# Reading the interface between a minibinder and a tegument protein

A glutamate on one strand of the target, a tegument protein, lay within reach of arginines from neighboring turns of a binder helix. That helix belonged to a 93-residue minibinder, which was mutated one position at a time. All structures and binding effects described here were model predictions, and experiments might show otherwise.

Target sequence: MTEIEKLDAMLTELHVNHDLHRRFPEMDKDFSDKDWGWQVTVNDKNFGGNWDAICGYGSYGFKQGLLEVMGNIRDDNGVEGWLTAEQVVEIARKAGQQT

Starting binder sequence: NELSPEELQFQLRDLARLFRAVVEEEIGAPVKVFAKLVEEDGQLYFVLEATVDGRTISRSIPADADSPLEAIRILADPGKTPAEKLAALAALQ

Computed backbone of the complex, before any changes:
């Protein structure tokens, strides 16, 4: 399994509200020489709020098959890359526990 | 009708990643990217900022139905240099 597929499976098992889809599906037909890859989008206040993870063209860690996250699990719309699916879940879990 | 604020954030972030890749190729070094939605006169804009060595390259793209798709086509165009991509993005502002 790729890291993005592992993340999708882990979020499903955890019952987190999320979606897995191709990045820029319209562009995939127009720019087939790009590896756009996949995006997981999350909107779940109990699991880091509003954030996403990607692996594809333009993402940090793409060449290593690793994930990049942006969104509410990062302060100030910051970015963190070179992550495994397990690391992403741990970051999101900690963000959801801040009370 | 239109995308929700949450959906706009996902679109904004993914577009910011393309912008970052173009700026990094132009500069030849890693950059920090920041992205935000800004409302002005009832119109939403995707504001994309790439910062390197205290300098900022900024582009603003209307968050309407067509402009973000055109921005993606520009940023992903294998026939444009990074400088040409940045210039073409400025024309969308």
């Amino acid at each position: 399994m790729t890291e993005i597929e592992k993340l999708d499976a882990m979020l499903t098992e955890l019952h987190v509200n999320h979606d897995l889809h191709r990045r820029f599906p319209e562009m995939d037909k127009d720019f087939s020489d790009k590896d756009w890859g996949w995006q997981v989008t999350v909107n779940d206040k109990n699991f880091g709020g509003n954030w996403d993870a990607i692996c594809g063209y333009g993402s940090y860690g793409f060449k290593q098959g690793l994930l990049e996250v942006m969104g509410n699990i990062r302060d100030d719309n910051g970015v963190e890359g070179w992550l495994t699916a397990e690391q992403v879940v741990e970051i999101a879990r900690k963000a959801g526990q801040q009370t | 009708n239109e995308l929700s604020p949450e959906e706009l954030q996902f679109q904004l972030r993914d577009l910011a990643r393309l912008f970052r890749a173009v700026v990094e190729e132009e500069i030849g070094a890693p950059v920090k990217v920041f992205a935000k939605l800004v409302e002005e006169d009832g119109q939403l804009y995707f504001v994309l900022e790439a910062t390197v060595d205290g300098r900022t390259i900024s582009r603003s793209i209307p968050a309407d139905a067509d402009s973000p798709l055109e921005a993606i086509r520009i940023l992903a165009d294998p026939g444009k240099t990074p400088a040409e991509k940045l210039a073409a993005l400025a024309a969308l502002q």

The glutamate was the target's Glu68. It formed salt bridges with Arg17 and Arg20 of the binder's first helix, which also presented Phe10, Arg13, Asp14, Leu18 and Glu24. The binder's second helix brought Ile72, Arg73 and Ala76 against a largely hydrophobic loop patch on the target, made of Phe24, Met27, Phe31 and Trp36.

Each candidate was compared with the working design, meaning the best design up to that point. At first this was the starting binder.

## Candidate 1: R73K

R73K was computed to be roughly neutral and was not kept. On the second helix, Arg73 had rested against the target's Met27 and Phe31 and formed a salt bridge with its Asp30. Lysine retained the positive charge but held no lasting contact, suggesting that the arginine's interactions contributed little.

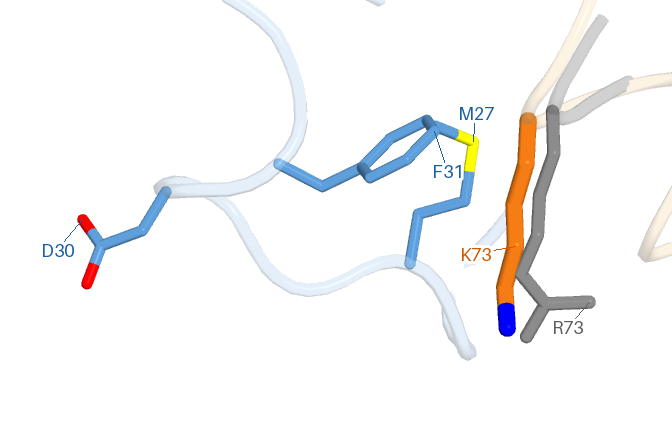
Close-up of R73K near the target's Met27, Asp30 and Phe31, with the old side chain in gray, the new one in orange and target residues in blue. Each close-up shows one of several predicted models, with close polar atoms joined by dashes; the discussion ignores those that don't recur across predictions.

## Candidate 2: F34R

Predicted binding was about the same with F34R, and the working design stayed as it was. Phe34, on the binder's first strand, had no stable contact with the target. Arginine reached the target's Asp76, but the contact was not a salt bridge and brought no evident benefit.

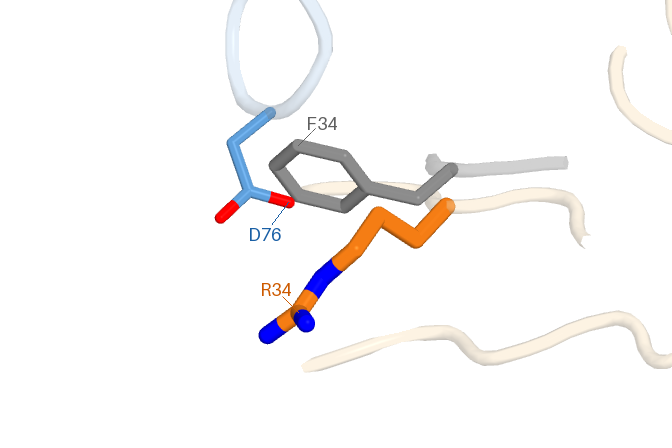
Close-up of F34R with the target's Asp76.

## Candidate 3: R17S

The R17S candidate was predicted to bind far worse and was discarded. Arg17 had formed salt bridges with the target's Asp52 and Glu68 while lying against Ile54 and Met70. With serine, the binder could not be placed reliably on the target. A short, neutral side chain presumably could neither reach the carboxylates nor cover the hydrophobic surface beside them.

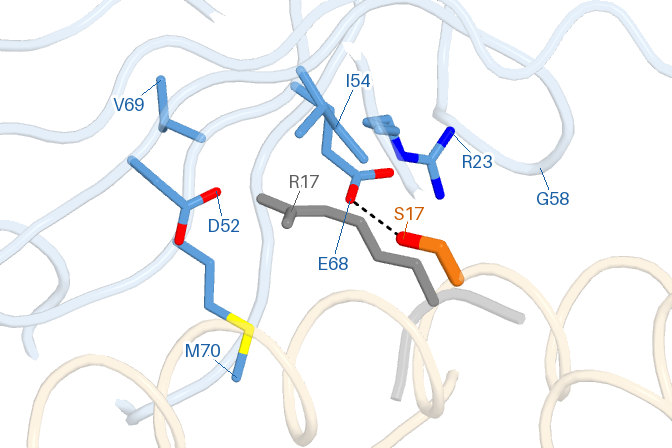
Close-up of R17S among the target's Asp52, Ile54, Glu68 and Met70.

## Candidate 4: R17K

R17K was computed to be strongly unfavorable and was rejected. Lysine preserved the charge and much of the length, yet it too left the binding arrangement uncertain. Arginine's flat guanidinium group can donate hydrogen bonds in several directions, and it probably spanned the target's Asp52 and Glu68 in a way that lysine's compact amino group could not.

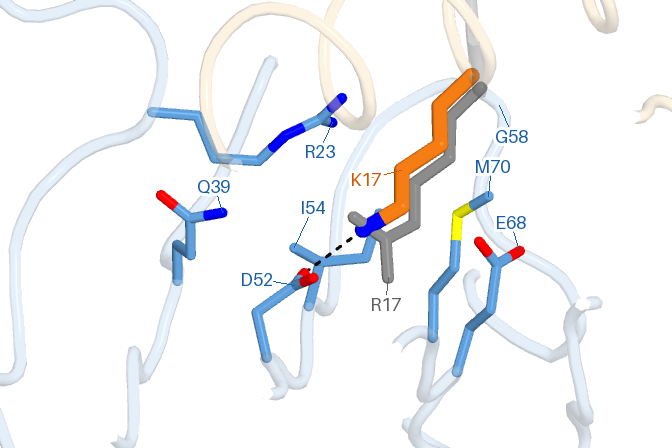
Close-up of R17K among the target's Asp52, Ile54, Glu68 and Met70.

## Candidate 5: A35T

A35T left predicted binding essentially unchanged and was not adopted. Ala35, on the first strand, had only grazed the target's Asn77, and threonine made no persistent contact. There was apparently little to gain or lose here.

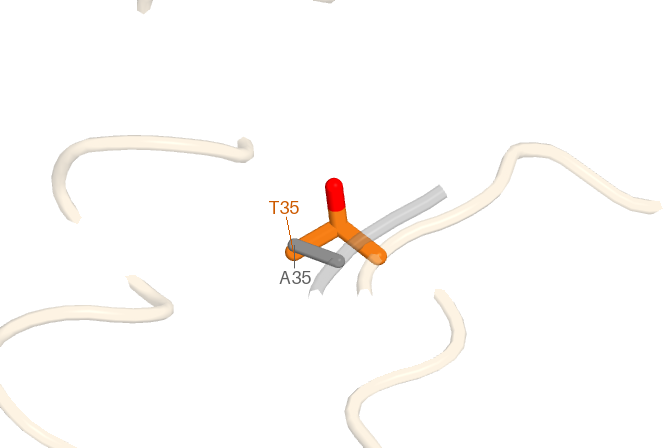
Close-up of A35T, with no target residue near enough to be drawn.

## Candidate 6: A21G

The computed effect of A21G was negligible, so alanine stayed. Its methyl group on the first helix had brushed the target's Gly58, and glycine gave up that touch. Glycine tends to destabilize helices, but no such cost was apparent in this comparison.

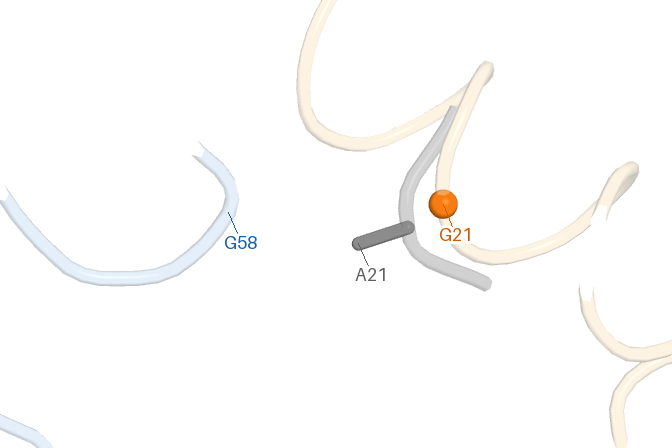
Close-up of A21G beside the target's Gly58.

## Candidate 7: I72F

With I72F, the binder was predicted to bind about as well as before, and the mutation was set aside. Phenylalanine met the same target residues as isoleucine, Phe24 and Met27, so the larger ring seemed to add little. Elsewhere, among other shifts, the binder's Arg13 gained a salt bridge to the target's Asp52 while the binder's Asp14 lost one to Arg23.

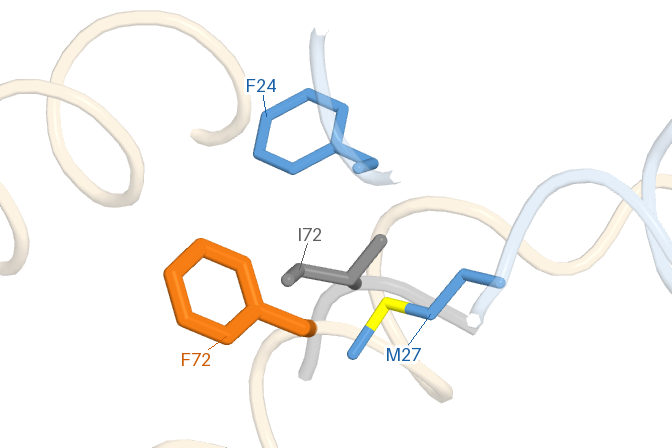
Close-up of I72F against the target's Phe24 and Met27.

## Candidate 8: L15I

L15I was computed to make little difference and was not carried forward. Leu15, on the first helix, had only skimmed the target's Phe24. Isoleucine lost this marginal contact, evidently at little cost.

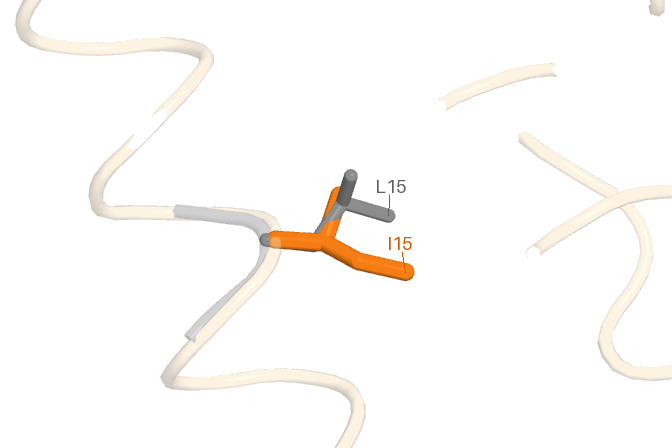
Close-up of L15I, with no target residue in drawing range.

## Candidate 9: R13V

R13V was predicted to make binding much worse and was dropped. Arg13 had hydrogen-bonded to both the side chain and the backbone of the target's Asn50 and had lain along Met70 and Gly71. The valine candidate had no dependable modelled position on the target. Valine is short, lacks side-chain hydrogen-bond donors and suits helices less well, and any of these could have mattered.

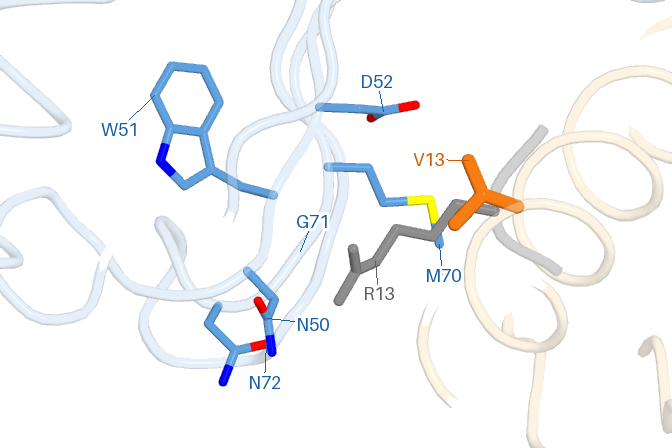
Close-up of R13V near the target's Asn50, Asp52, Met70 and Gly71.

## Candidate 10: R73Y

R73Y came out close to neutral in the predictions, and arginine was retained. Tyrosine kept the contacts with the target's Met27 and Phe31 and replaced the salt bridge to Asp30 with a hydrogen bond. Since lysine had fared similarly without these contacts, the position appeared to be tolerant.

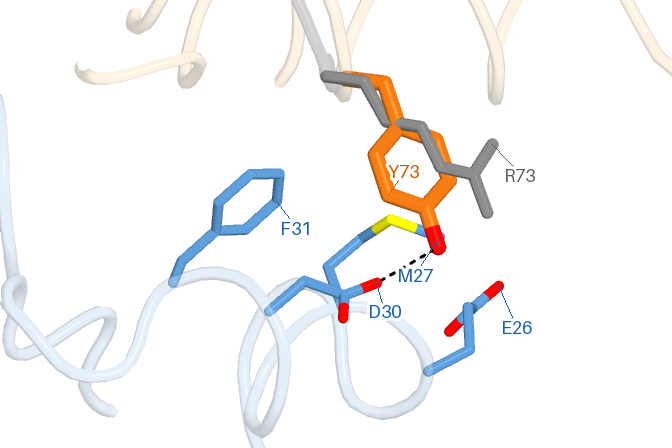
Close-up of R73Y with the target's Met27, Asp30 and Phe31.

## Candidate 11: A76M

A76M was computed to be favorable and became part of the working design. Ala76, on the second helix, had touched the target's Phe31 and Trp36. Methionine kept Trp36 and, in this model, exchanged Phe31 for Phe24 and Met27. Its long, flexible, nonpolar side chain plausibly filled the patch more completely than a methyl group could.

The binder's Arg13 also gained a salt bridge to the target's Asp52, while the binder's Asp14 lost its bridge to Arg23. The same exchange had accompanied the neutral I72F, making the methionine's own contacts the likelier explanation.

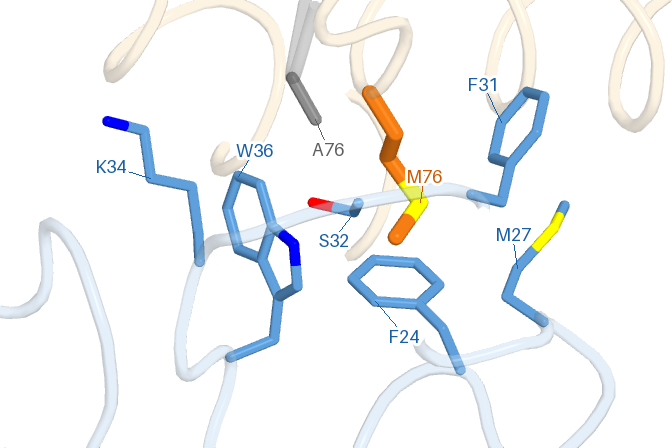
Close-up of A76M amid the target's Phe24, Met27, Phe31 and Trp36.

## Candidate 12: L18F

The L18F candidate was predicted to bind far worse than the working design, which now carried Met76, and it was rejected. Phenylalanine on the first helix touched the target's Phe24 and Trp36, just as leucine had. The binder's Asp14 regained its salt bridge to Arg23, but Met76 lost contact with Phe24. The rigid ring may have crowded the shared patch, although these small shifts did not fully explain so large an effect.

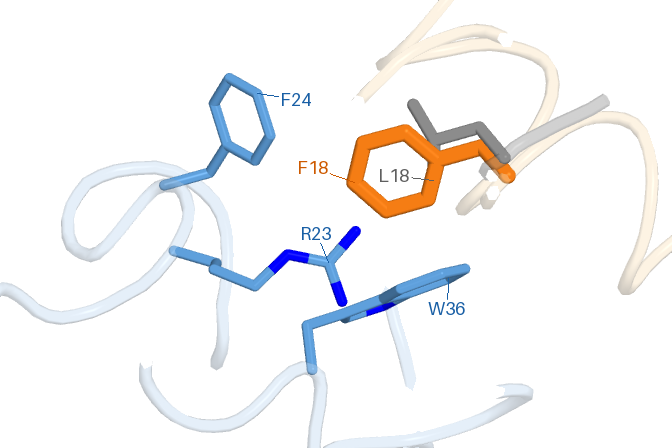
Close-up of L18F near the target's Arg23, Phe24 and Trp36.

## Candidate 13: L69W

L69W produced no appreciable change in computed binding and was not kept. Leu69, on the second helix, had no lasting contact with the target. Even tryptophan only brushed the target's Glu26 and Met27, probably burying too little surface to matter.

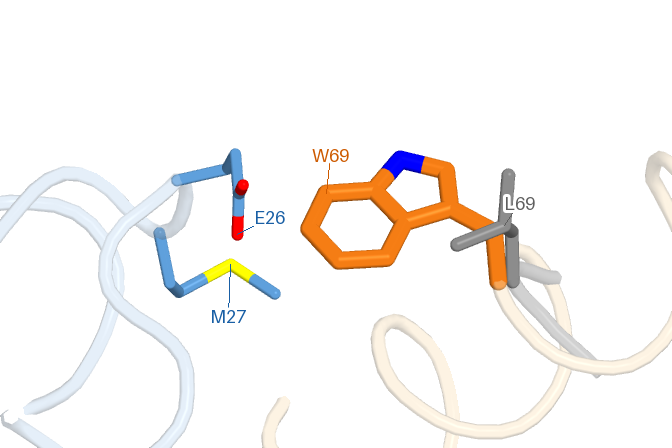
Close-up of L69W near the target's Glu26 and Met27.

## Candidate 14: L18R

The computed effect of L18R was strongly unfavorable, so leucine remained. Arginine still touched the target's Phe24 and formed a salt bridge with Glu26, but it lost Trp36. Along the same helix, the binder's Arg20 and Glu24 lost their hydrogen bonds to the target's Gly58 and Tyr60, and Arg20 came near the like-charged target Arg23.

The new salt bridge thus came with a disturbed interface. Together with L18F, this suggested that the site suited a nonpolar side chain of about leucine's size and shape.

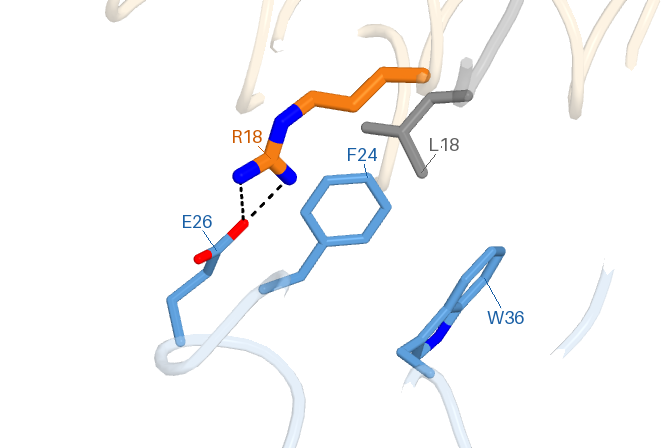
Close-up of L18R with the target's Phe24, Glu26 and Trp36.

## Candidate 15: R20N

Much worse binding was predicted for R20N, and it was discarded. Arg20 had formed a salt bridge with the target's Glu68, hydrogen-bonded to the backbone of Gly58 and rested against Tyr60. Asparagine merely grazed Gly58. Although polar, it apparently lacked the reach and charge to replace arginine.

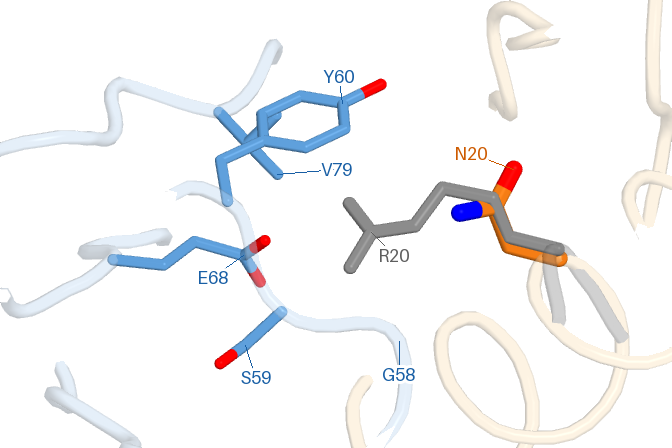
Close-up of R20N near the target's Gly58, Tyr60 and Glu68.

## Candidate 16: I72K

The I72K candidate was predicted to bind better and became the working design, now A76M/I72K. Lysine gave up isoleucine's contacts with the target's Phe24 and Met27 and formed a salt bridge with Glu26.

Met76 already touched those hydrophobic residues, so position 72 may have been more useful as a charge partner, although lysine was never tried without Met76. Unlike arginine at position 18, it reached Glu26 without disrupting the first helix's contacts.

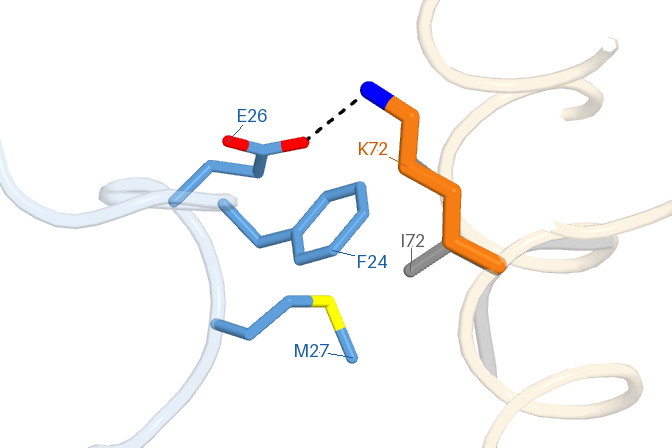
Close-up of I72K with the target's Phe24, Glu26 and Met27.

## Candidate 17: F34R

Introduced into A76M/I72K, F34R was again computed to be about neutral and was not adopted. This time neither phenylalanine nor arginine held a contact with the target, consistent with this strand position lying outside the main interface.

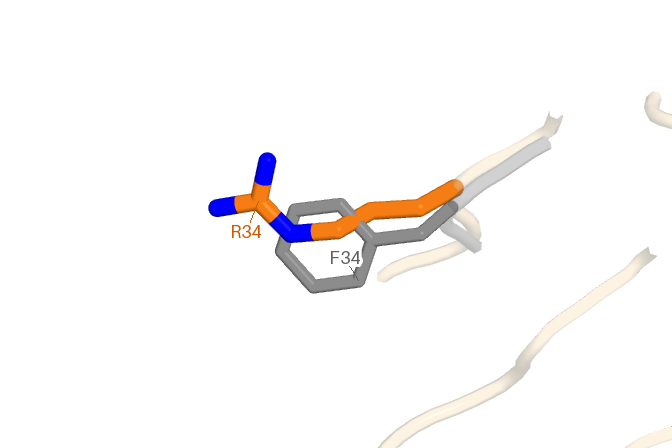
Close-up of F34R, with no target residue close enough to be shown.

## Candidate 18: F10L

F10L scarcely altered predicted binding, and phenylalanine stayed. In the working design, Phe10 had lain against the target's Thr41 and Asn50, whereas leucine kept only Thr41. The binder's Glu6 lost contact with the target's Asn43, and Arg13 lost its hydrogen bond to the Asn50 backbone while gaining contact with Trp51. This end of the first helix seemed able to absorb a modest rearrangement.

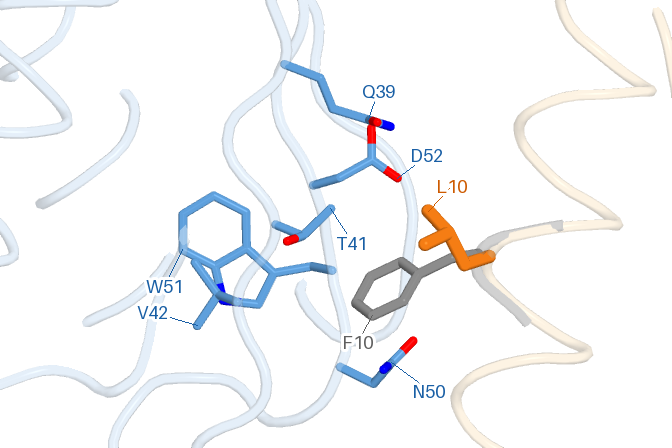
Close-up of F10L near the target's Thr41, Asn50 and Trp51.

## Candidate 19: V38E

The V38E candidate was predicted to bind much as the working design did and was not kept. Neither valine nor glutamate at this first-strand position engaged the target in a lasting way, so the added charge had no apparent partner.

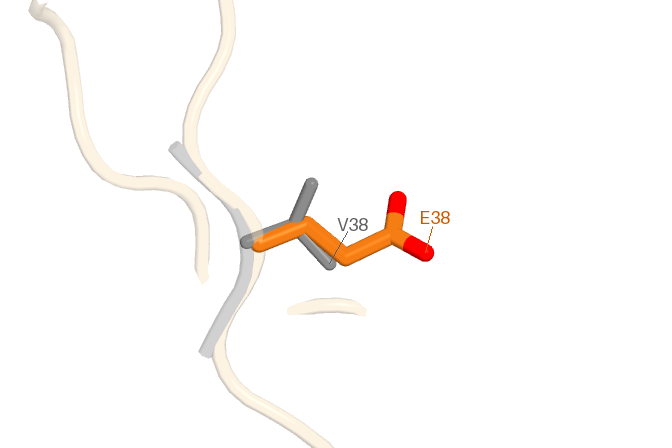
Close-up of V38E, with no target residue near enough to appear.

## The final design

The best design overall was A76M/I72K, which was predicted to bind far better than the starting binder and had a confidently modelled interface.

Final binder sequence: NELSPEELQFQLRDLARLFRAVVEEEIGAPVKVFAKLVEEDGQLYFVLEATVDGRTISRSIPADADSPLEAKRILMDPGKTPAEKLAALAALQ

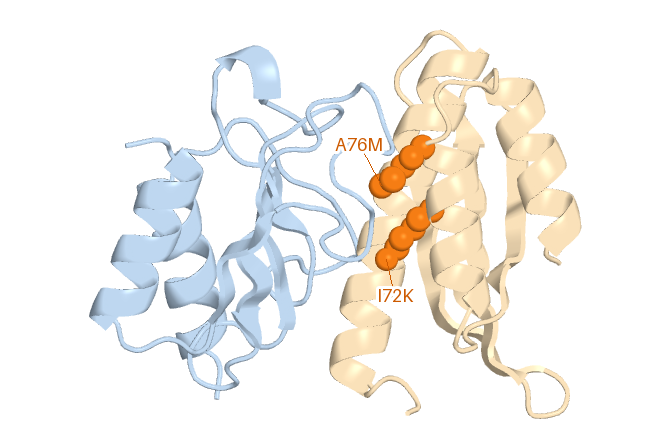
The whole final complex, with the target in pale blue, the binder in pale orange and the side chains that differ from the start as orange spheres.

## What this target wants from a binder

The predictions favored a first helix carrying arginine at positions 13, 17 and 20. In the final model, Arg13 engaged the target's Asn50 and Asp52, Arg17 spanned Asp52 and Glu68, and Arg20 linked Glu68 with Gly58 and Tyr60. Every replacement tried at these positions was computed to be strongly unfavorable, including lysine at 17.

At the hydrophobic patch, the predictions favored leucine at binder position 18, against the target's Phe24 and Trp36, and methionine at 76, which in the final model touched Phe24, Met27, Phe31, Ser32 and Trp36. Beside the patch, they favored lysine at 72, paired with the target's Glu26. Binder positions 10 and 73 tolerated the alternatives tried, and mutations at 15, 21, 34, 35, 38 and 69 made little computed difference.

The predictions argued against shortening or neutralizing the first helix's interface arginines, against trusting charge alone to replace Arg17, and against putting a bulky ring or a charged side chain in place of Leu18.